Mutating a nanobody against a Mesorhizobium PilZ domain protein

The target was a PilZ domain-containing protein from an unclassified Mesorhizobium.

Target sequence, possibly one domain of the protein: MPEGAETRRDHRQRVLKRATIIISITSSEISCTMRNQHAGGAELKLPAETRIPTEFLLYVPVDGVAYRSVVRWRKNEKVGIQFTGVEPKPRLHYG

Starting nanobody, numbered sequentially rather than by an antibody scheme: EVQLVESGGGTVQPGGSLRLSCEVSGTISINYIDGWDRQAPGKQRELVATIFSSGGTDYADSVKGRFAISRDKDKNTVYLEMNNLKPEDTAVYYCDVLEREGPNRIRYQSWGQGTQVTVSS

Backbone model:
Amino acid sequence: MPEGAETRRDHRQRVLKRATIIISITSSEISCTMRNQHAGGAELKLPAETRIPTEFLLYVPVDGVAYRSVVRWRKNEKVGIQFTGVEPKPRLHYG
Amino acid sequence: EVQLVESGGGTVQPGGSLRLSCEVSGTISINYIDGWDRQAPGKQRELVATIFSSGGTDYADSVKGRFAISRDKDKNTVYLEMNNLKPEDTAVYYCDVLEREGPNRIRYQSWGQGTQVTVSS
Repeated sequence: MPEGAETRRDHRQRVLKRATIIISITSSEISCTMRNQHAGGAELKLPAETRIPTEFLLYVPVDGVAYRSVVRWRKNEKVGIQFTGVEPKPRLHYG
Repeated sequence: EVQLVESGGGTVQPGGSLRLSCEVSGTISINYIDGWDRQAPGKQRELVATIFSSGGTDYADSVKGRFAISRDKDKNTVYLEMNNLKPEDTAVYYCDVLEREGPNRIRYQSWGQGTQVTVSS
């Protein structure tokens, strides 16, 4: 299958993944889920009261990478993000 | 180190119900997230349900309305109630957690050995 098997293949299908928002300024991490992933972005779900910055790194374990992400909209528990880049799996074992 | 033991799988007819259990032992972080994944033969593992430390839940579209994840904090046990089971739900189901190792560390995923669910016509 072409590369679209990961991003192109009916990108709005059941794309439910665990993800972690990494906020380098505060050295914080926030757990969420991700769906409706496509090449340019995705939708996240996290508690409505949880504050997040406009820009952050989104680690997605099953993808093995982290996405540089920008918030484009938020409605309660749902957050629409745009991917602006890709980075390697974050430093889990170096602290 | 966290250990996860799944149970409750089995063979049922279409439309049947099962309740999976996952006992979590060892030292458990207060800010962990539990979930259930499944993997059918020849298919990729997929996240089916998750429950946040806050109690909020999320489900794959294929099981929404039929499956319910819950947690018993007193027993350190996570459950997956599966109703109206269909042949396409046949898979090995894995309980997993994302654990926190500290404020600057990214959580890592741990999972058990799995429990087989078979929905046979």

Every structure and every effect on binding described here came from computation, not from experiment.

The first mutant, R105K+R107L in the binder's CDR3, was predicted to impair binding severely. Both arginines had only grazed target E29, with R105 also near target H93, yet the mutant could not be placed reliably on the target. Such faint contacts did not explain so large a loss. The starting design remained the parent.

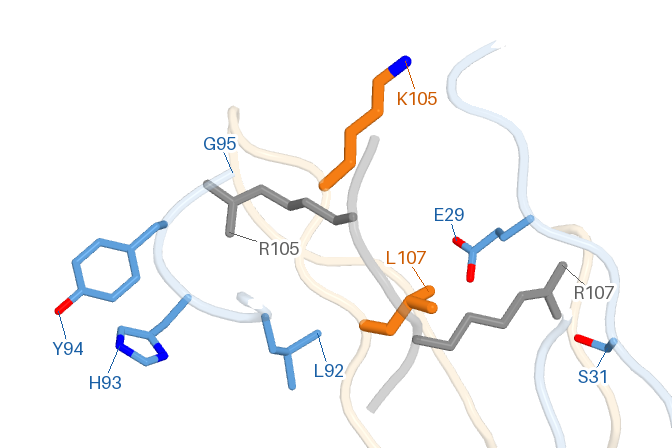
R105K+R107L overlaid on the parent's pose near target E29 and H93, with old side chains gray, new ones orange and target residues blue. In every panel, a dashed line is a polar contact in that particular model; only those that persist from model to model count as bonds in the text.

D96Y+E99Y, also in CDR3, was predicted to improve binding. Binder D96 had formed a salt bridge with target R18, and the tyrosine packed against that arginine instead, a pairing that suits an aromatic ring and a flat, positive group. Position 99 made no lasting contact before or after. Elsewhere, binder F52 gained packing against target S31 and T33, and binder D58 a salt bridge to target K45. This mutant became the parent.

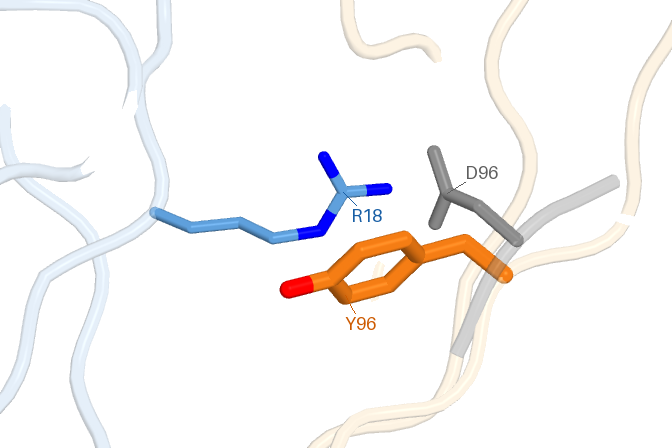
D96Y beside target R18.

D34G+Y96D+I106V+Y108G was predicted to impair binding and was dropped. In the parent, binder Y96, I106 and Y108 lay against target R18, Y94 and G95, respectively. The mutant docked differently, with D96 bridging to target R51 and V106 resting on target K75. The smaller side chains may have supported the original arrangement less well.

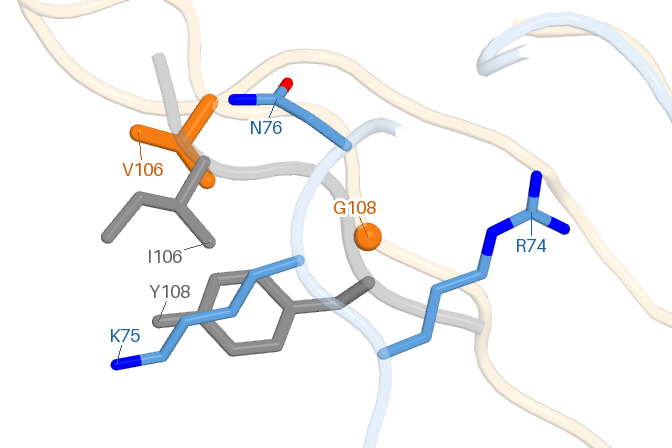
I106V+Y108G near target R74, K75 and N76, with the parent overlaid on the new pose.

With I106P+R107T, predicted binding fell sharply. Binder I106 had packed against target Y94, while R107 had made a salt bridge to target E29, a hydrogen bond to T20 and backbone hydrogen bonds with H93 and G95. No convincing complex formed, perhaps because this loop could not accommodate a stiffer backbone and a shorter side chain together.

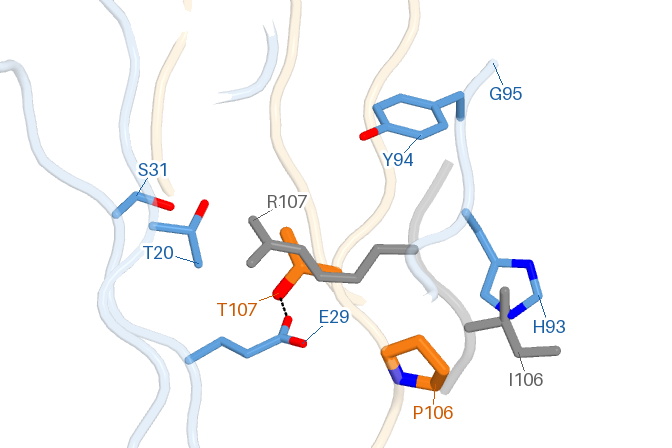
I106P+R107T with target T20, E29, H93, Y94 and G95.

D58L+Y108A was predicted to impair binding greatly, leaving no dependable model of the complex. In the binder's CDR2, D58 had formed salt bridges with target R35 and K45 and a hydrogen bond with T33. Leucine is similar in size, but its side chain can do neither. Alanine also removed the ring that had rested on target G95, so the blame could not be divided.

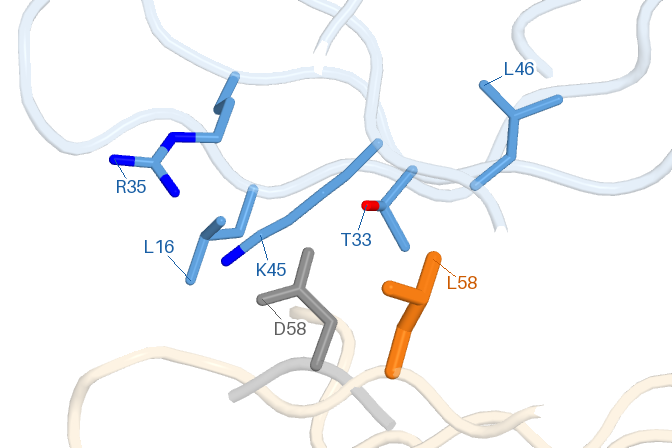
D58L among target L16, T33, R35 and K45.

For Y96D+R107A, the prediction was impaired binding. The restored aspartate recovered its salt bridge to target R18, but A107 kept only a glancing contact with target H93 from the arginine's whole network. Losing either the aromatic ring or that network could have been responsible.

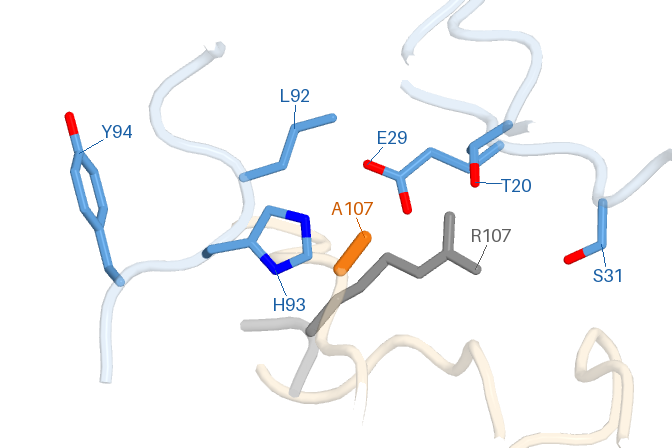
R107A near target T20, E29, H93 and Y94.

N31G+I33V+F52Y+Y96R was predicted to impair binding badly, and its position on the target became uncertain. Binder I33 and F52 had covered the target strand from S31 to T33, while N31 had no steady partner. Arginine at 96 would bring a positive charge up to target R18, a plausible source of repulsion, although altered packing on the strand may also have mattered.

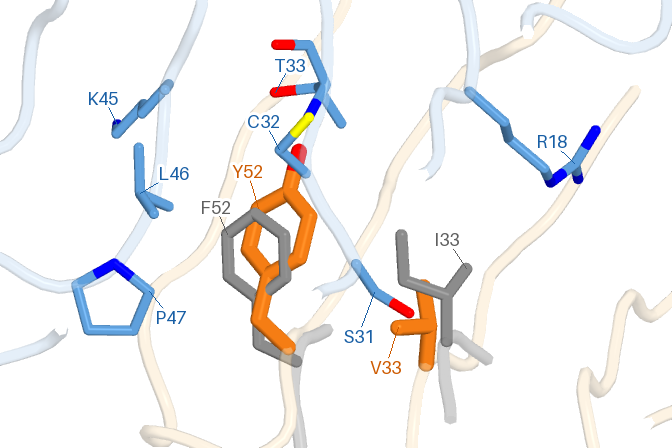
I33V+F52Y overlaid on the parent's pose beside target S31, C32 and T33.

D58G+L98Y+I106T+R107K brought a large predicted loss of binding, with no credible docking. Glycine removed the carboxylate that had paired with target R35 and K45. The other three mutations all altered side chains that had packed around target Y94, so two parts of the interface were probably disturbed at once.

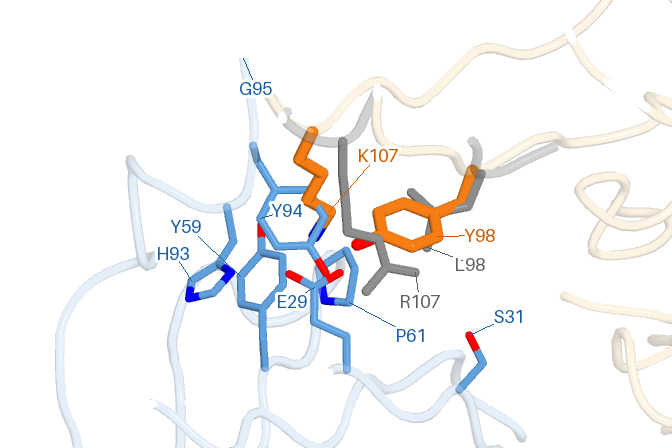
L98Y+R107K overlaid on the parent's pose near target E29, H93 and Y94.

S54N+R107A left predicted binding about the same, and the parent was kept. Binder S54 had only brushed target P47, whereas asparagine packed against it and hydrogen-bonded to target E49. Binder F52 exchanged its contact with target S31 for one with P47, and A107 had no stable contact. Either the CDR2 gains offset the lost arginine, or R107 mattered less than its many contacts suggested.

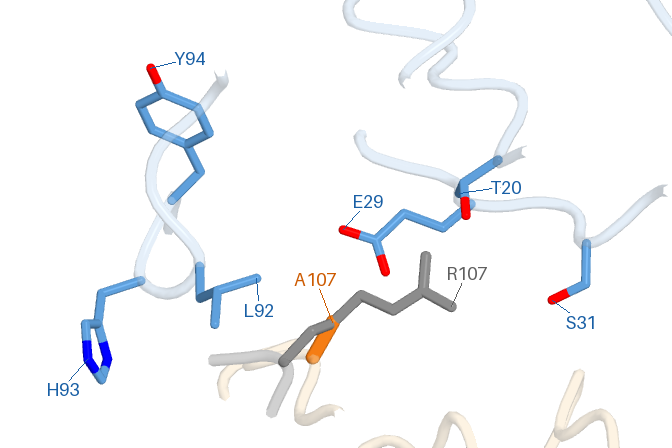
R107A with target T20, E29, S31 and L92 to Y94.

Y32N+D34G+I106P+Q109L was predicted to improve binding. Neither new CDR1 residue, N32 or G34, held a contact. In CDR3, P106 packed against target L92 as well as Y94. Binder Q109 had hardly reached the target, but L109 lay against target R18 and G95 and made a backbone hydrogen bond with Y94. The backbone of binder R107 now paired with target L92 and Y94, releasing its bond to H93. Proline's rigidity and leucine's nonpolar surface may have seated CDR3 better along the target's tail, though no mutation was tested alone. All four were carried into the new parent.

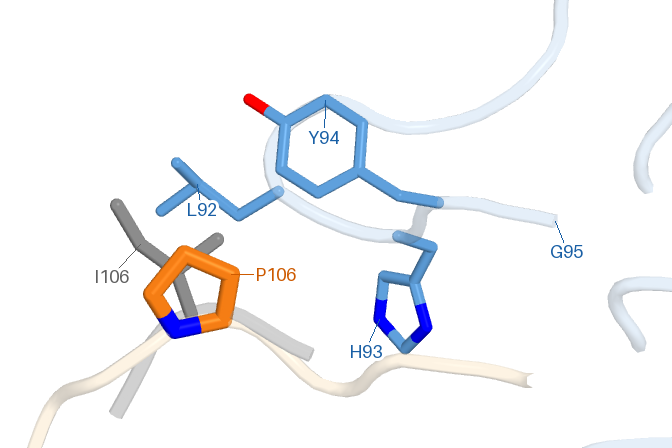
I106P beside target L92, H93, Y94 and G95.

D58N+Y96D was predicted to impair binding severely, and no trustworthy complex emerged. Asparagine keeps the shape of binder D58 but lacks the charge for its salt bridge to target R35, while Y96D removed the ring from target R18. Earlier mutants carrying Y96D had still docked, which hinted that the charge at 58 mattered.

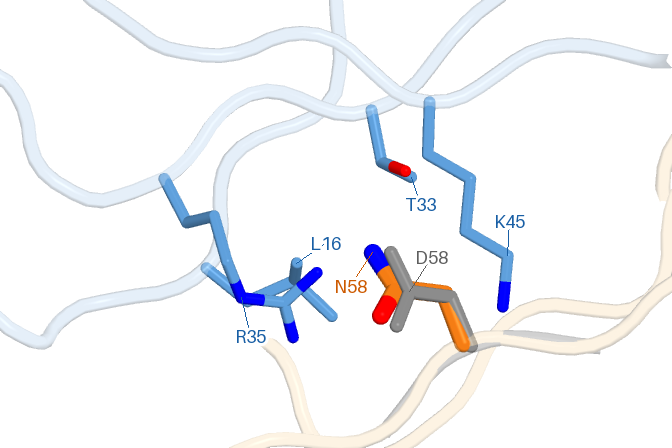
D58N overlaid on the parent's pose among target L16, T33, R35 and K45.

Predicted binding dropped steeply with D58E+L109V, which also lacked a well-defined bound position. Glutamate retains the negative charge, but its extra length may have spoiled the fit to target T33 and R35. Valine is shorter than leucine and may have fallen short of target R18 and G95. Even conservative changes were not tolerated in this combination.

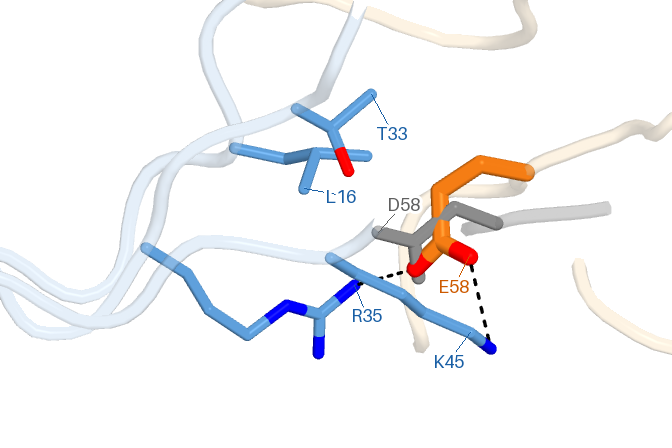
D58E with target L16, T33, R35 and K45.

I33K+S54Y+R100K+L109Y was predicted to impair binding greatly. In the parent, binder I33 packed against target S31, S54 sat near target P47, R100 bridged to target E29 and L109 lay on target R18. The mutant put a charge at one packing site and added two bulky rings, but without a reliable structure the cause stayed unresolved.

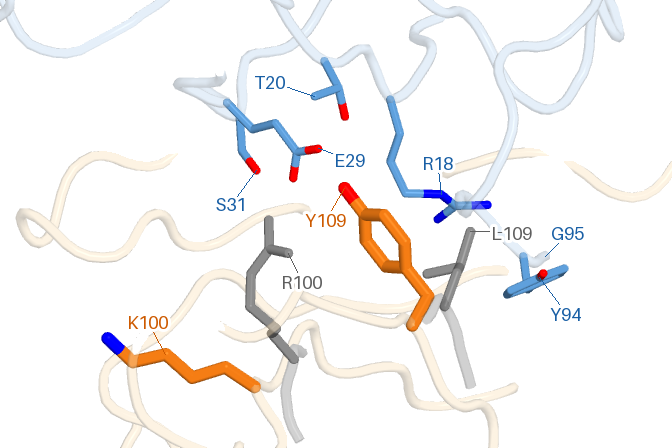
R100K+L109Y overlaid on the parent's pose near target R18, E29, Y94 and G95.

D58V+P106F caused a large predicted impairment and gave no settled complex. Valine could not reproduce the polar bonds from binder D58 to target T33 and R35. Phenylalanine replaced the compact proline beside target L92 and Y94 with a much larger group, and also removed its restraint on the backbone.

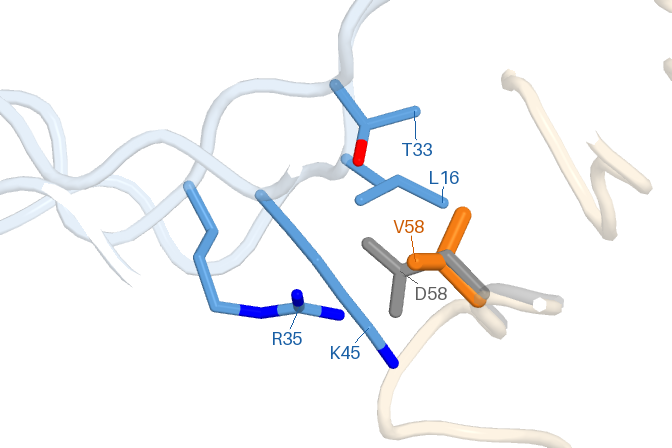
D58V overlaid on the parent's pose beside target L16, T33, R35 and K45.

D58N+Y59N+R107K+L109I was predicted to impair binding heavily, with no clear placement on the target. The charge facing target R35 was again removed, this time alongside a change at binder Y59, which had a backbone hydrogen bond with the same arginine. Lysine and isoleucine preserved charge and hydrophobicity in CDR3 but changed the shapes offered to target E29 and R18.

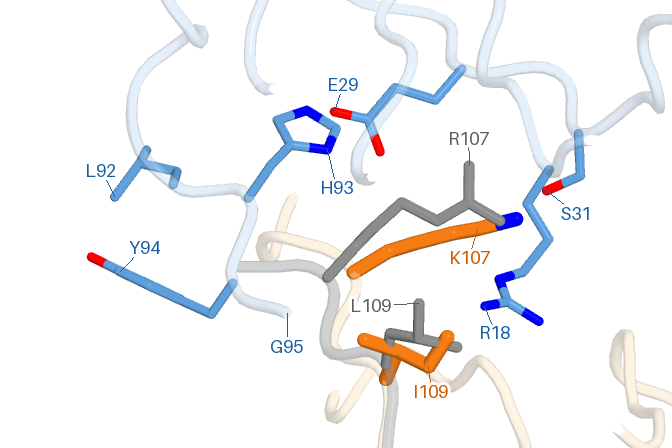
R107K+L109I overlaid on the parent's pose near target R18, E29 and L92 to G95.

Y96Q+L109Q was predicted to impair binding. Both glutamines found partners: Q96 hydrogen-bonded to target R18 and packed against it, while Q109 bonded to the backbone of target G95 and kept the backbone pairing with Y94. However, position 109 no longer packed on target R18, and binder T50 lost contact with target T33. Aromatic and nonpolar packing around that arginine seemed to be worth more than added hydrogen bonds.

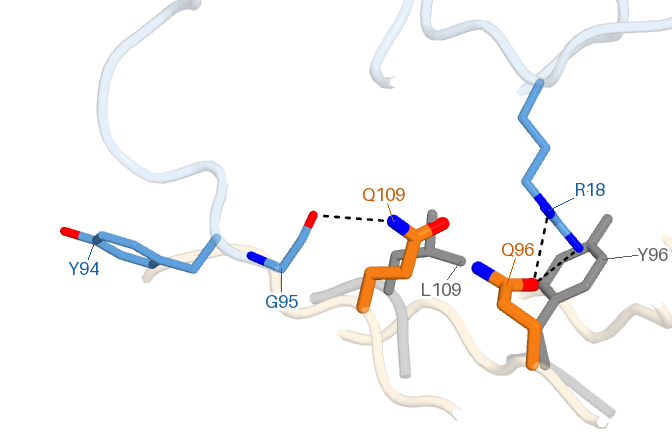
Y96Q+L109Q with target R18, Y94 and G95.

R107T+Y108R was predicted to improve binding and was retained. Threonine replaced the salt bridge to target E29 with side-chain and backbone hydrogen bonds, and packed against target Y94, which R108 now only skimmed. Binder F52 gained packing on target L46 and P47, and binder S54 on P47. In exchange, binder R100 lost its salt bridge to target E29, and target Y94 lost its packing with P106 and its backbone bond with L109. The shorter residue at 107 may have let the nanobody settle differently, though the two mutations were not separated.

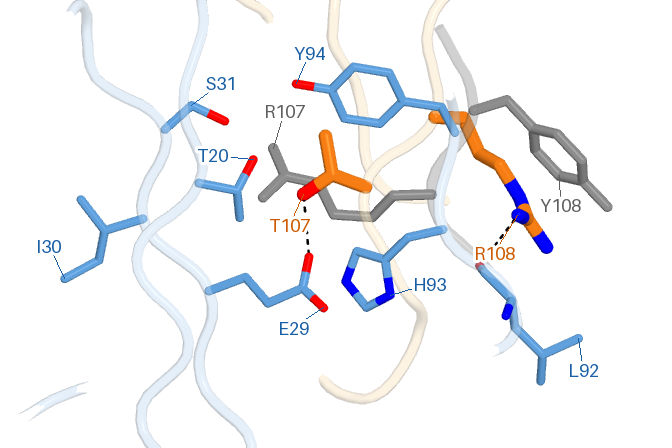
R107T+Y108R near target T20, E29, L92 and Y94.

This mutant was the best design overall, with predicted binding far better than at the start. It carried Y32N+D34G+D96Y+E99Y+I106P+R107T+Y108R+Q109L. Among these were I106P and R107T, which together had fared very poorly in an earlier parent, so their effect depended on the surrounding sequence.

Final nanobody: EVQLVESGGGTVQPGGSLRLSCEVSGTISINNIGGWDRQAPGKQRELVATIFSSGGTDYADSVKGRFAISRDKDKNTVYLEMNNLKPEDTAVYYCYVLYREGPNRPTRLSWGQGTQVTVSS

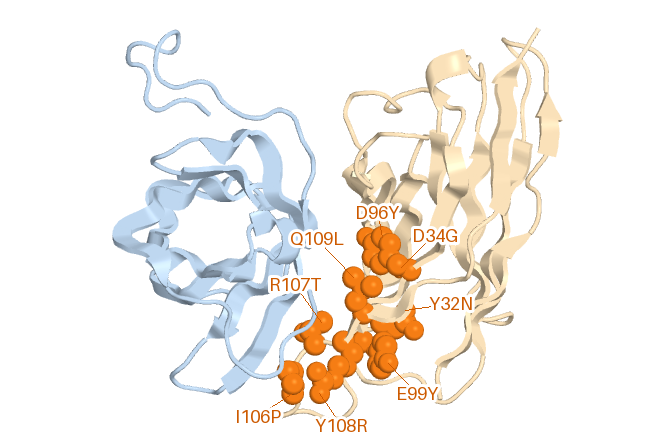
The final complex, with the target pale blue, the binder pale orange and side chains that differ from the start as orange spheres.

The predictions favored a binder that engaged three areas of this target. At target T33, R35 and K45, they favored aspartate at binder 58, flanked by backbone hydrogen bonds from T57 and Y59, with binder D61 adding a salt bridge to R35 and I33, T50, F52 and S54 packing nearby. Around target R18, they favored an acid at binder 37, an aromatic ring at 96 and leucines at 47, 98 and 109. At target E29 and L92 to Y94, they favored proline at binder 106 and a small hydrogen-bonding threonine at 107, though only alongside the other retained mutations.

The clearest change to avoid was replacing binder D58: every mutant that did so was predicted to bind far worse, although each carried other mutations too. With the same caveat, the predictions disfavored aspartate, arginine or glutamine in place of Y96, and valine, isoleucine, tyrosine or glutamine in place of L109.